# Mutating a nanobody against a halobacterial UspA protein

The target was a UspA-family nucleotide-binding protein from Halobacteria: MYTDILIPTDGSQGAKAALEHSIEIASKWDATLHTLYVADARLARSGPLLETLRGEGRKAVRDVEVTGIQVGLAVVTEIVEGNPHEEILDYVTEYGIDIVIMGTTAGQVSTES

The starting nanobody, numbered sequentially along its chain: QVQLVESGGGLVQPGGSLRLSCAASGFIFRYYSMNWYRQVPGQGLEWVTSIFSDGDLYYADSVKGRFTVSRDNPKSTVSLQMNSLKPEDTGVYYCMALYTGPGAERHWGQGTQVTVSS

This is the structural model for those sequences.
């Protein structure tokens, strides 16, 4: 039984495939859908560049939010700055995430618990 | 206590109009997206429209151009203006408030009946 599902997103085509898969799982269990965008601290060296990354993050999480709302799911969105791997692990712990669904550039989907 | 109360439903002829309202209390309204769904007889719940806290609007294809959603944050209300109504718009309309920040909250109203019939 799943209650909390995380989709880390970078706005890519792989993230769309992960979202579709996540909707199937979340709808089956009426799980809360979480999306997390990590503005990579190694790339955000200046205020203007950081604002650009935050803008991309807002677009990416909104796409997940709208899709989850369209099927009536509870949705949580978050944009953080940091190291993507570390921030995803911290999120999993903080929110008690049951499953992480990741997309790839090739549209592949991976899951981790 | 959190409450969402829909109103404005009724019986109307095809081509007519109705205006639904959803009055909210018990939470900080401006931080929530407000969403309309309908339960059509013999079918599951169907999403109709959403209005986000930043003002972004989304509509189901079946209602674009006929329905207009709006919100009044000072009065904690969301409204749905429904024009050019069709028999397939018949159903129970529910508002839902969604907070996507920490603590994640989803609240449903009790619904209001809309019947479009000759």
């Amino acid at each position: 039984m799943y209650t909390d599902i995380l989709i880390p997103t970078d706005g890519s085509q792989g993230a769309k495939a992960a979202l579709e898969h996540s909707i199937e799982i979340a709808s089956k269990w009426d799980a809360t859908l979480h999306t997390l965008y990590v503005a990579d601290a190694r790339l955000a060296r200046s205020g203007p560049l950081l604002e650009t990354l935050r803008g991309e993050g807002r677009k990416a999480v909104r796409d997940v939010e709208v899709t989850g709302i369209q099927v009536g799911l509870a949705v949580v969105t978050e944009i953080v700055e940091g190291n993507p791997h570390e921030e995803i692990l911290d999120y999993v712990t903080e929110y008690g995430i049951d499953i992480v669904i990741m997309g790839t550039t090739a549209g592949q989907v991976s899951t981790e618990s | 206590q959190v409450q969402l109360v829909e109103s404005g439903g009724g019986l109307v002829q095809p081509g007519g109009s109705l205006r639904l309202s959803c009055a909210a209390s018990g939470f900080i309204f401006r931080y929530y997206s407000m969403n309309w769904y309908r339960q059509v007889p013999g079918q599951g719940l169907e999403w109709v429209t959403s209005i986000f806290s930043d003002g972004d609007l989304y509509y189901a294809d079946s209602v674009k151009g006929r329905f207009t959603v709006s919100r009044d944050n000072p009065k904690s209300t969301v409204s749905l203006q429904m024009n050019s109504l069709k028999p397939e718009d018949t159903g129970v309309y529910y508002c839902m408030a969604l907070y996507t920040g920490p603590g994640a909250e989803r609240h449903w109203g009790q619904g209001t009946q809309v019947t479009v019939s000759s």

Every structure and binding outcome described here was predicted by computation, not measured.

## CDR3 and the target's strand

Round 1 mutated the nanobody's Thr100 to Ser, which was expected to strengthen the complex. This CDR3 threonine had rested against the target's Glu65, Val75 and Val76, with a backbone-to-backbone hydrogen bond to Thr77. Serine kept that bond and added hydrogen bonds to Glu65 and the Val75 backbone, perhaps because shedding a methyl group let its hydroxyl turn toward them. The mutant became the incumbent.

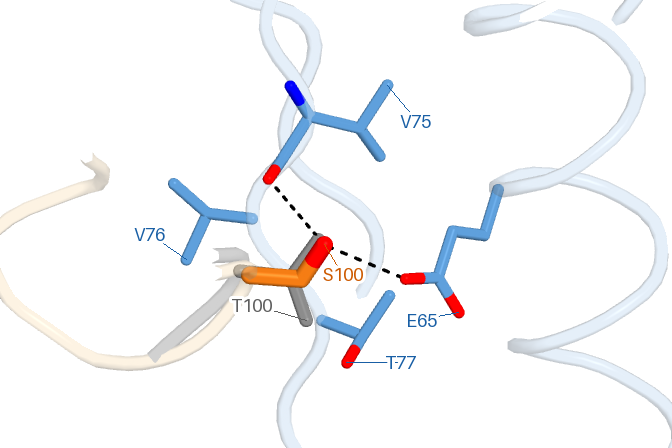
Thr100 to Ser beside the target's Glu65 and Val75 to Thr77, with the old side chain gray, the new one orange and target residues blue. In every panel, a dashed line is a polar contact in that particular model; some don't hold up in repeat predictions, and the text doesn't count them.

In round 2, incorporating Ser100 to Trp and Arg106 to Tyr sharply reduced predicted affinity. CDR3's Arg106 had formed a salt bridge with the target's Asp30, hydrogen-bonded to the Gly72 backbone and touched Ala74. The mutant could not be placed reliably on the target, so neither the added bulk nor the lost charge could be singled out.

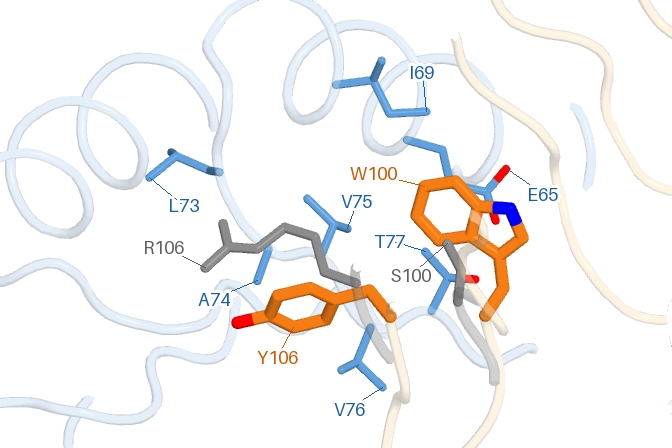
Ser100 to Trp and Arg106 to Tyr, with the target's Glu65, Ile69 and Leu73 to Thr77.

Round 3 modified the binder through Ser100 to Asn, and its computed affinity held roughly steady. The amide hydrogen-bonded to the target's Glu65 and Thr77, and the backbone link survived, though the bond to Val75 did not. One small polar group apparently stood in for another, and serine stayed.

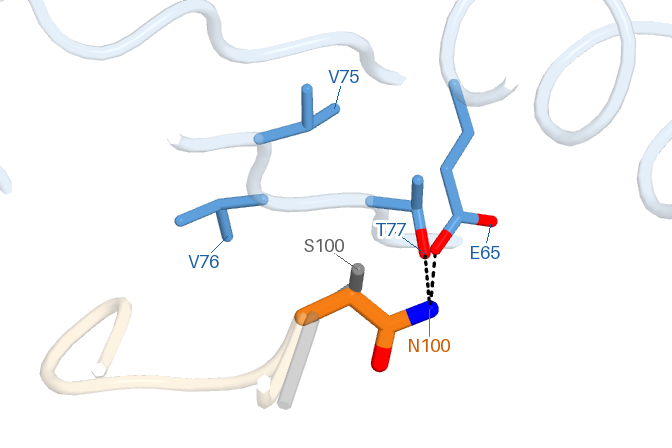
Ser100 to Asn, with the target's Glu65 and Val75 to Thr77.

Round 4's variant, Asn35 to Met with Leu98 to Tyr, was predicted to be a much weaker binder than the incumbent. Both positions, in CDR1 and CDR3 respectively, still touched the target's Ile69. Tyrosine also hydrogen-bonded to Glu65 and the Val75 backbone, while the binder's Ser100 lost those same bonds. Tyrosine may have displaced serine from its partners, although methionine's share was unknown.

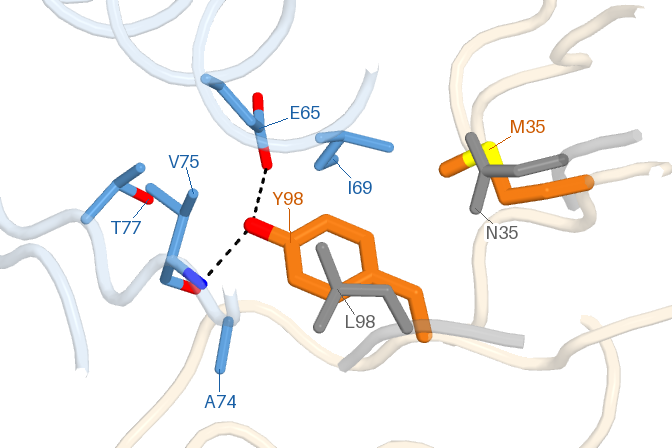
Leu98 to Tyr and Asn35 to Met, with the target's Glu65, Ile69, Ala74, Val75 and Thr77.

In round 5, Ser100 to Asp yielded a binder modelled to grip far less firmly. Serine's hydrogen bonds disappeared, and a negative charge now sat near the target's Glu65. Repulsion probably unsettled the wider interface, since the binder's Asn35, Tyr37 and Arg106 also lost contacts. The round 1 design remained the incumbent.

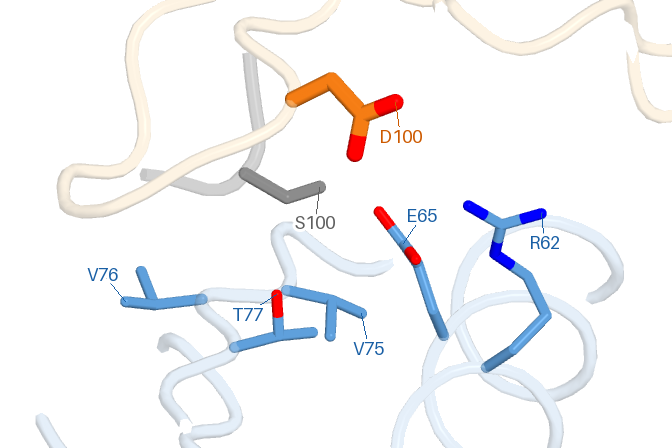
Ser100 to Asp, with the target's Arg62, Glu65 and Val75 to Thr77.

## CDR2 and the target's helix

Round 6 combined Tyr58 to Trp with Ala104 to Val, and our model estimated that they boosted binding. In CDR2, tryptophan lay against the target's Arg62 and Val66, as tyrosine had. In CDR3, alanine had only grazed the target's Val75 and Val76, whereas valine nestled against Val76. The binder's Leu98 also gained contact with the target's Ala74. Either larger side chain could have helped by burying more nonpolar surface, and both entered the new incumbent.

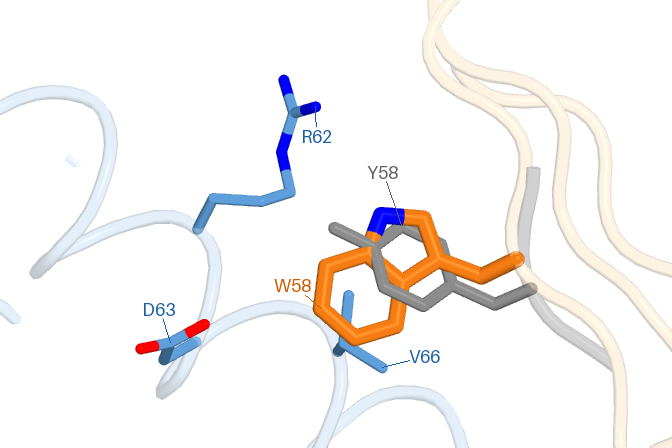
Tyr58 to Trp, with the target's Arg62, Asp63 and Val66.

Round 7's Phe52 to Asp and Asp54 to Gln were expected to weaken the complex greatly. In CDR2, Phe52 had covered the target's helix at Arg62, Glu65, Val66 and Ile69, while Asp54 formed a salt bridge with Arg62. No trustworthy arrangement emerged for the mutant. Putting a charge on a largely nonpolar patch and removing a salt bridge were both plausible costs.

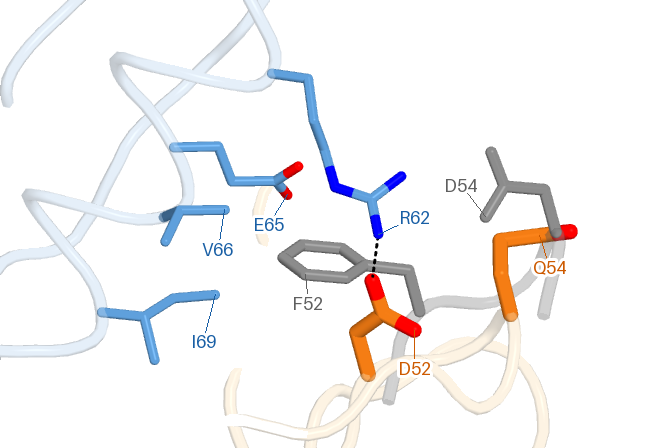
Phe52 to Asp and Asp54 to Gln, with the target's Arg62, Glu65, Val66 and Ile69.

## Around the target's Ile69 and Val75

Incorporating Tyr99 to Pro in round 8 cut predicted affinity steeply. This CDR3 tyrosine had only brushed the target's Val75, and proline made no lasting contact. Yet the neighboring Ser100 lost its hydrogen bonds to the target's Glu65, Val75 and Thr77. Proline restricts the backbone, so it probably bent the loop out of register.

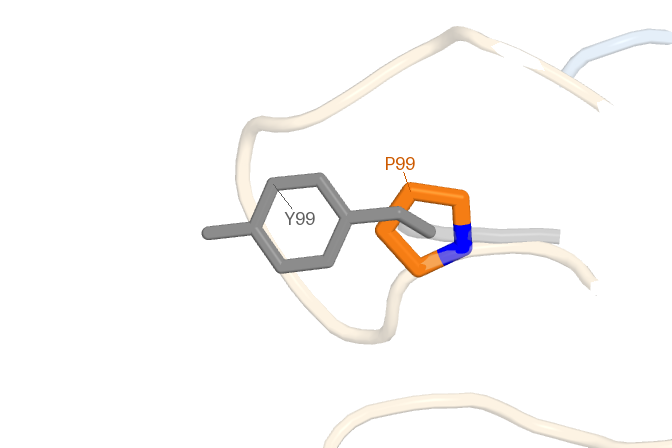
Tyr99 to Pro, with no target residue near enough to be drawn.

Round 9 changed Ser33 to Tyr in CDR1, and computed affinity fell a long way. Serine had sat just within reach of the target's Ile69. The mutant's position on the target was uncertain, leaving no contacts to explain the result, though the ring may simply have lacked room.

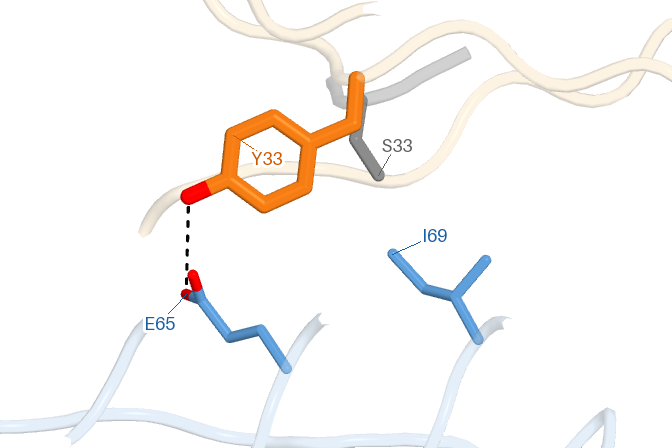
Ser33 to Tyr, with the target's Glu65 and Ile69.

Round 10's variant, Ser100 to Thr, was predicted to be a weaker binder than the incumbent. Threonine kept the backbone link to the target's Thr77 but merely leaned on Glu65 and Val75, where serine had made hydrogen bonds. The preference seen in round 1 thus held in the newer design.

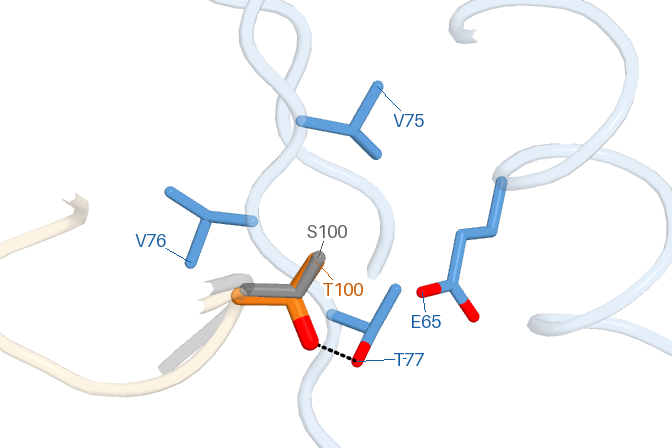
Ser100 to Thr, with the target's Glu65 and Val75 to Thr77.

In round 11, Leu98 to Val with Ser100 to Asn gave a much looser modelled grip. Leucine had reached the target's Ile69 and Ala74, but the shorter valine made no consistent contact, and the binder's Asn35 and Tyr37 lost contacts too. Asparagine still hydrogen-bonded to the target's Glu65 and Thr77. Since it had been tolerated alone in an earlier design, valine was the likelier cause.

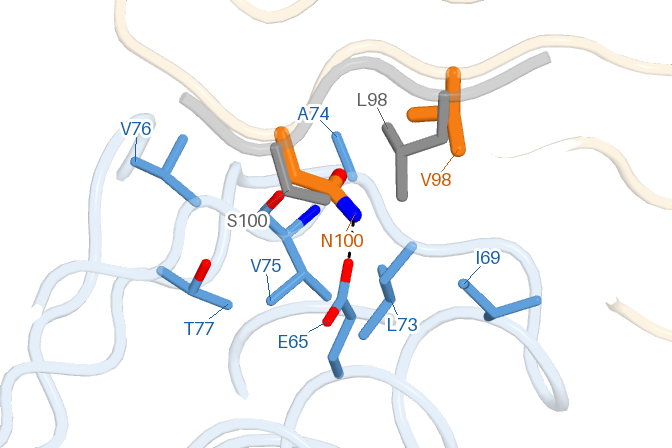
Ser100 to Asn and Leu98 to Val, with the target's Glu65, Ile69 and Leu73 to Thr77.

For round 12, our model estimated that Asn35 to Asp and Ser100 to Asp severely diminished binding. The mutations added negative charge where the binder had met the target's nonpolar Ile69 and acidic Glu65, and no dependable complex emerged. Asp100 had already fared badly alone, so Asp35's effect remained unclear.

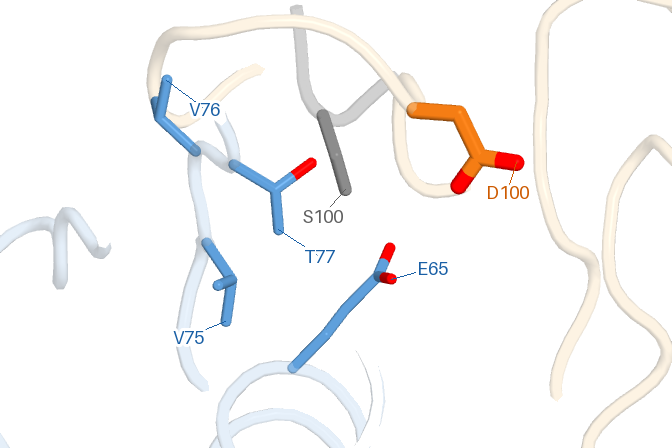
Ser100 to Asp, with the variant laid onto the earlier design's pose beside the target's Glu65 and Val75 to Thr77.

Round 13 paired Phe52 to Asp with Ser100 to Gly, which was expected to leave the complex far weaker. This removed both the ring covering the target's helix and the hydroxyl beside its Glu65. The mutant could not be confidently positioned, and either loss might have been responsible. The round 6 design stayed on.

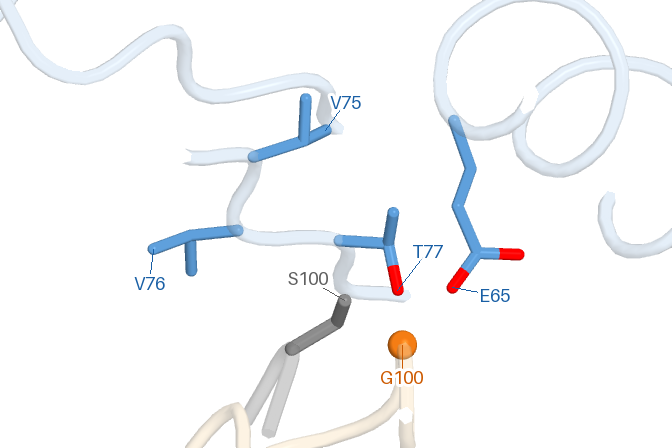
Ser100 to Gly, with the target's Glu65 and Val75 to Thr77.

## From the target's Arg62 to its Asp30

In round 14, incorporating Asp56 to Gln did not appreciably alter predicted affinity. This CDR2 position exchanged its salt bridge with the target's Arg62 for a hydrogen bond. A neutral partner may have sufficed because the binder's Asp54 still supplied a countercharge. The incumbent kept Asp56.

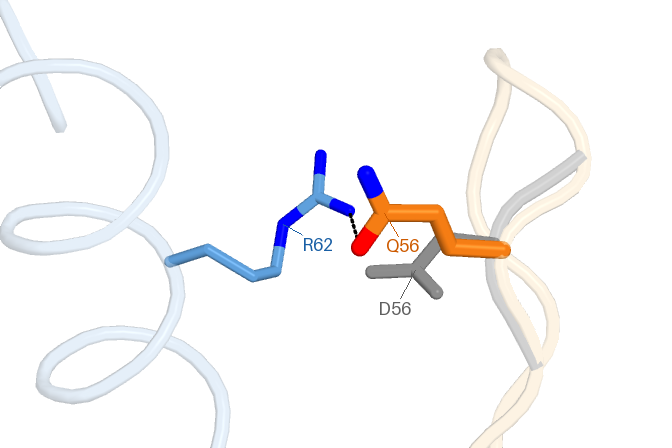
Asp56 to Gln, with the target's Arg62.

Round 15 modified the binder through Val104 to Ile, and its computed affinity fell. Isoleucine reached beyond the target's Val76 to Ala74 and Val75, but the binder's Asn35, Tyr37 and Leu98 lost their respective contacts with Ile69, Gly72 and Ala74. The longer side chain may have propped the surfaces apart, so valine stayed.

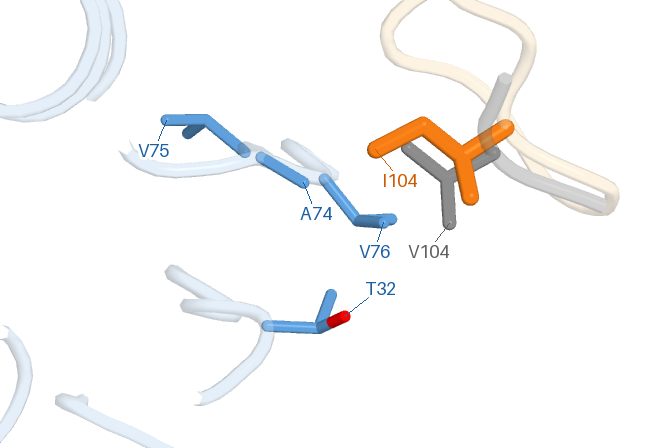
Val104 to Ile, with the target's Thr32 and Ala74 to Val76.

Round 16's variant, Phe52 to Ile with Asp54 to Gln, was predicted to be a far weaker binder, and its placement was unreliable. Isoleucine preserved nonpolar character but lacked the flat ring that had spanned the target's helix. Because the salt bridge to the target's Arg62 was removed too, the two costs could not be separated.

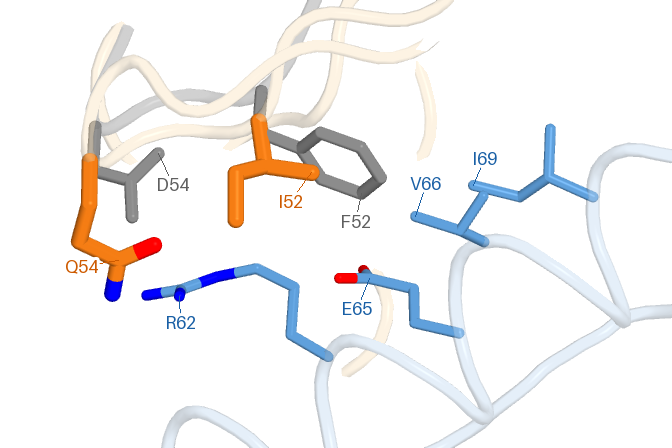
Phe52 to Ile and Asp54 to Gln, with the target's Arg62, Glu65, Val66 and Ile69.

In round 17, Asn35 to Gln with Arg106 to Lys yielded a binder modelled to grip about as firmly as the incumbent. Glutamine still touched the target's Ile69. Lysine kept arginine's contacts with the Gly72 backbone and Ala74 but lost the Asp30 salt bridge, suggesting that the bridge was dispensable in this pairing. Neither mutation was adopted.

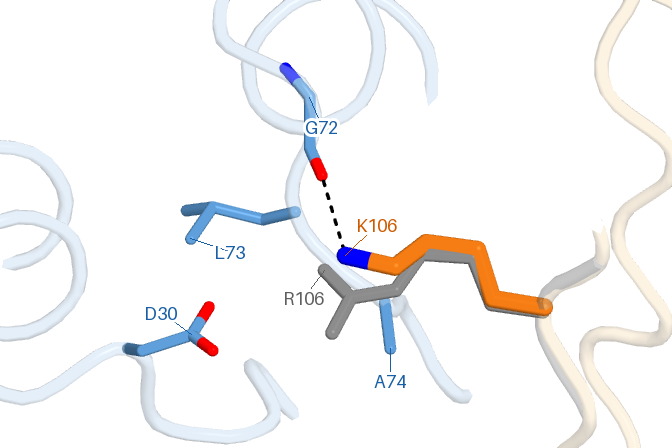
Arg106 to Lys, with the target's Asp30 and Gly72 to Ala74.

## The whole interface

The best design came from round 6 and carried Thr100 to Ser, Tyr58 to Trp and Ala104 to Val. It was predicted to bind far better than the start, with a confidently modelled interface.

Its sequence: QVQLVESGGGLVQPGGSLRLSCAASGFIFRYYSMNWYRQVPGQGLEWVTSIFSDGDLWYADSVKGRFTVSRDNPKSTVSLQMNSLKPEDTGVYYCMALYSGPGVERHWGQGTQVTVSS

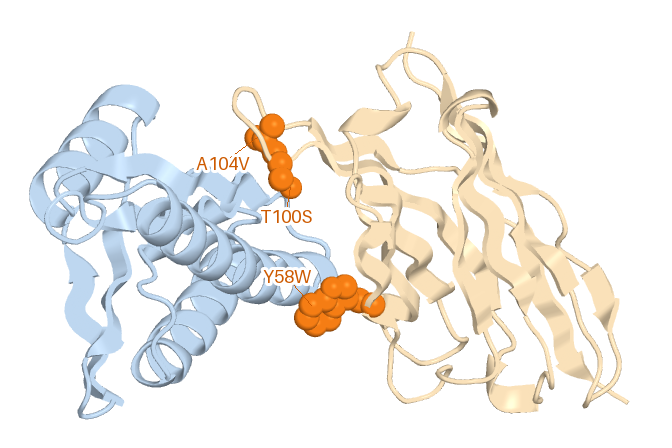
The final complex, with the target pale blue, the binder pale orange and the side chains that differ from the start as orange spheres.

The predictions favored nonpolar cover for the target's helix: the binder's Phe52 and Trp58 over Val66, Leu98 against Ile69, and the framework's Tyr37 and Trp47 at Ile69 and Gln70. They also favored polar partners for the target's Arg62, where Asp56 could become neutral but Asp54 was never tested alone.

Along the target's strand, they favored a small, uncharged hydrogen-bond donor at binder position 100, facing Glu65 while its backbone paired with Thr77. Valine suited position 104, and a long basic residue suited 106, near the target's Gly72 and Ala74. They disfavored negative charge at binder position 100, proline at 99, tyrosine at 33 and isoleucine at 104, as well as every paired mutation that replaced Phe52 or Leu98.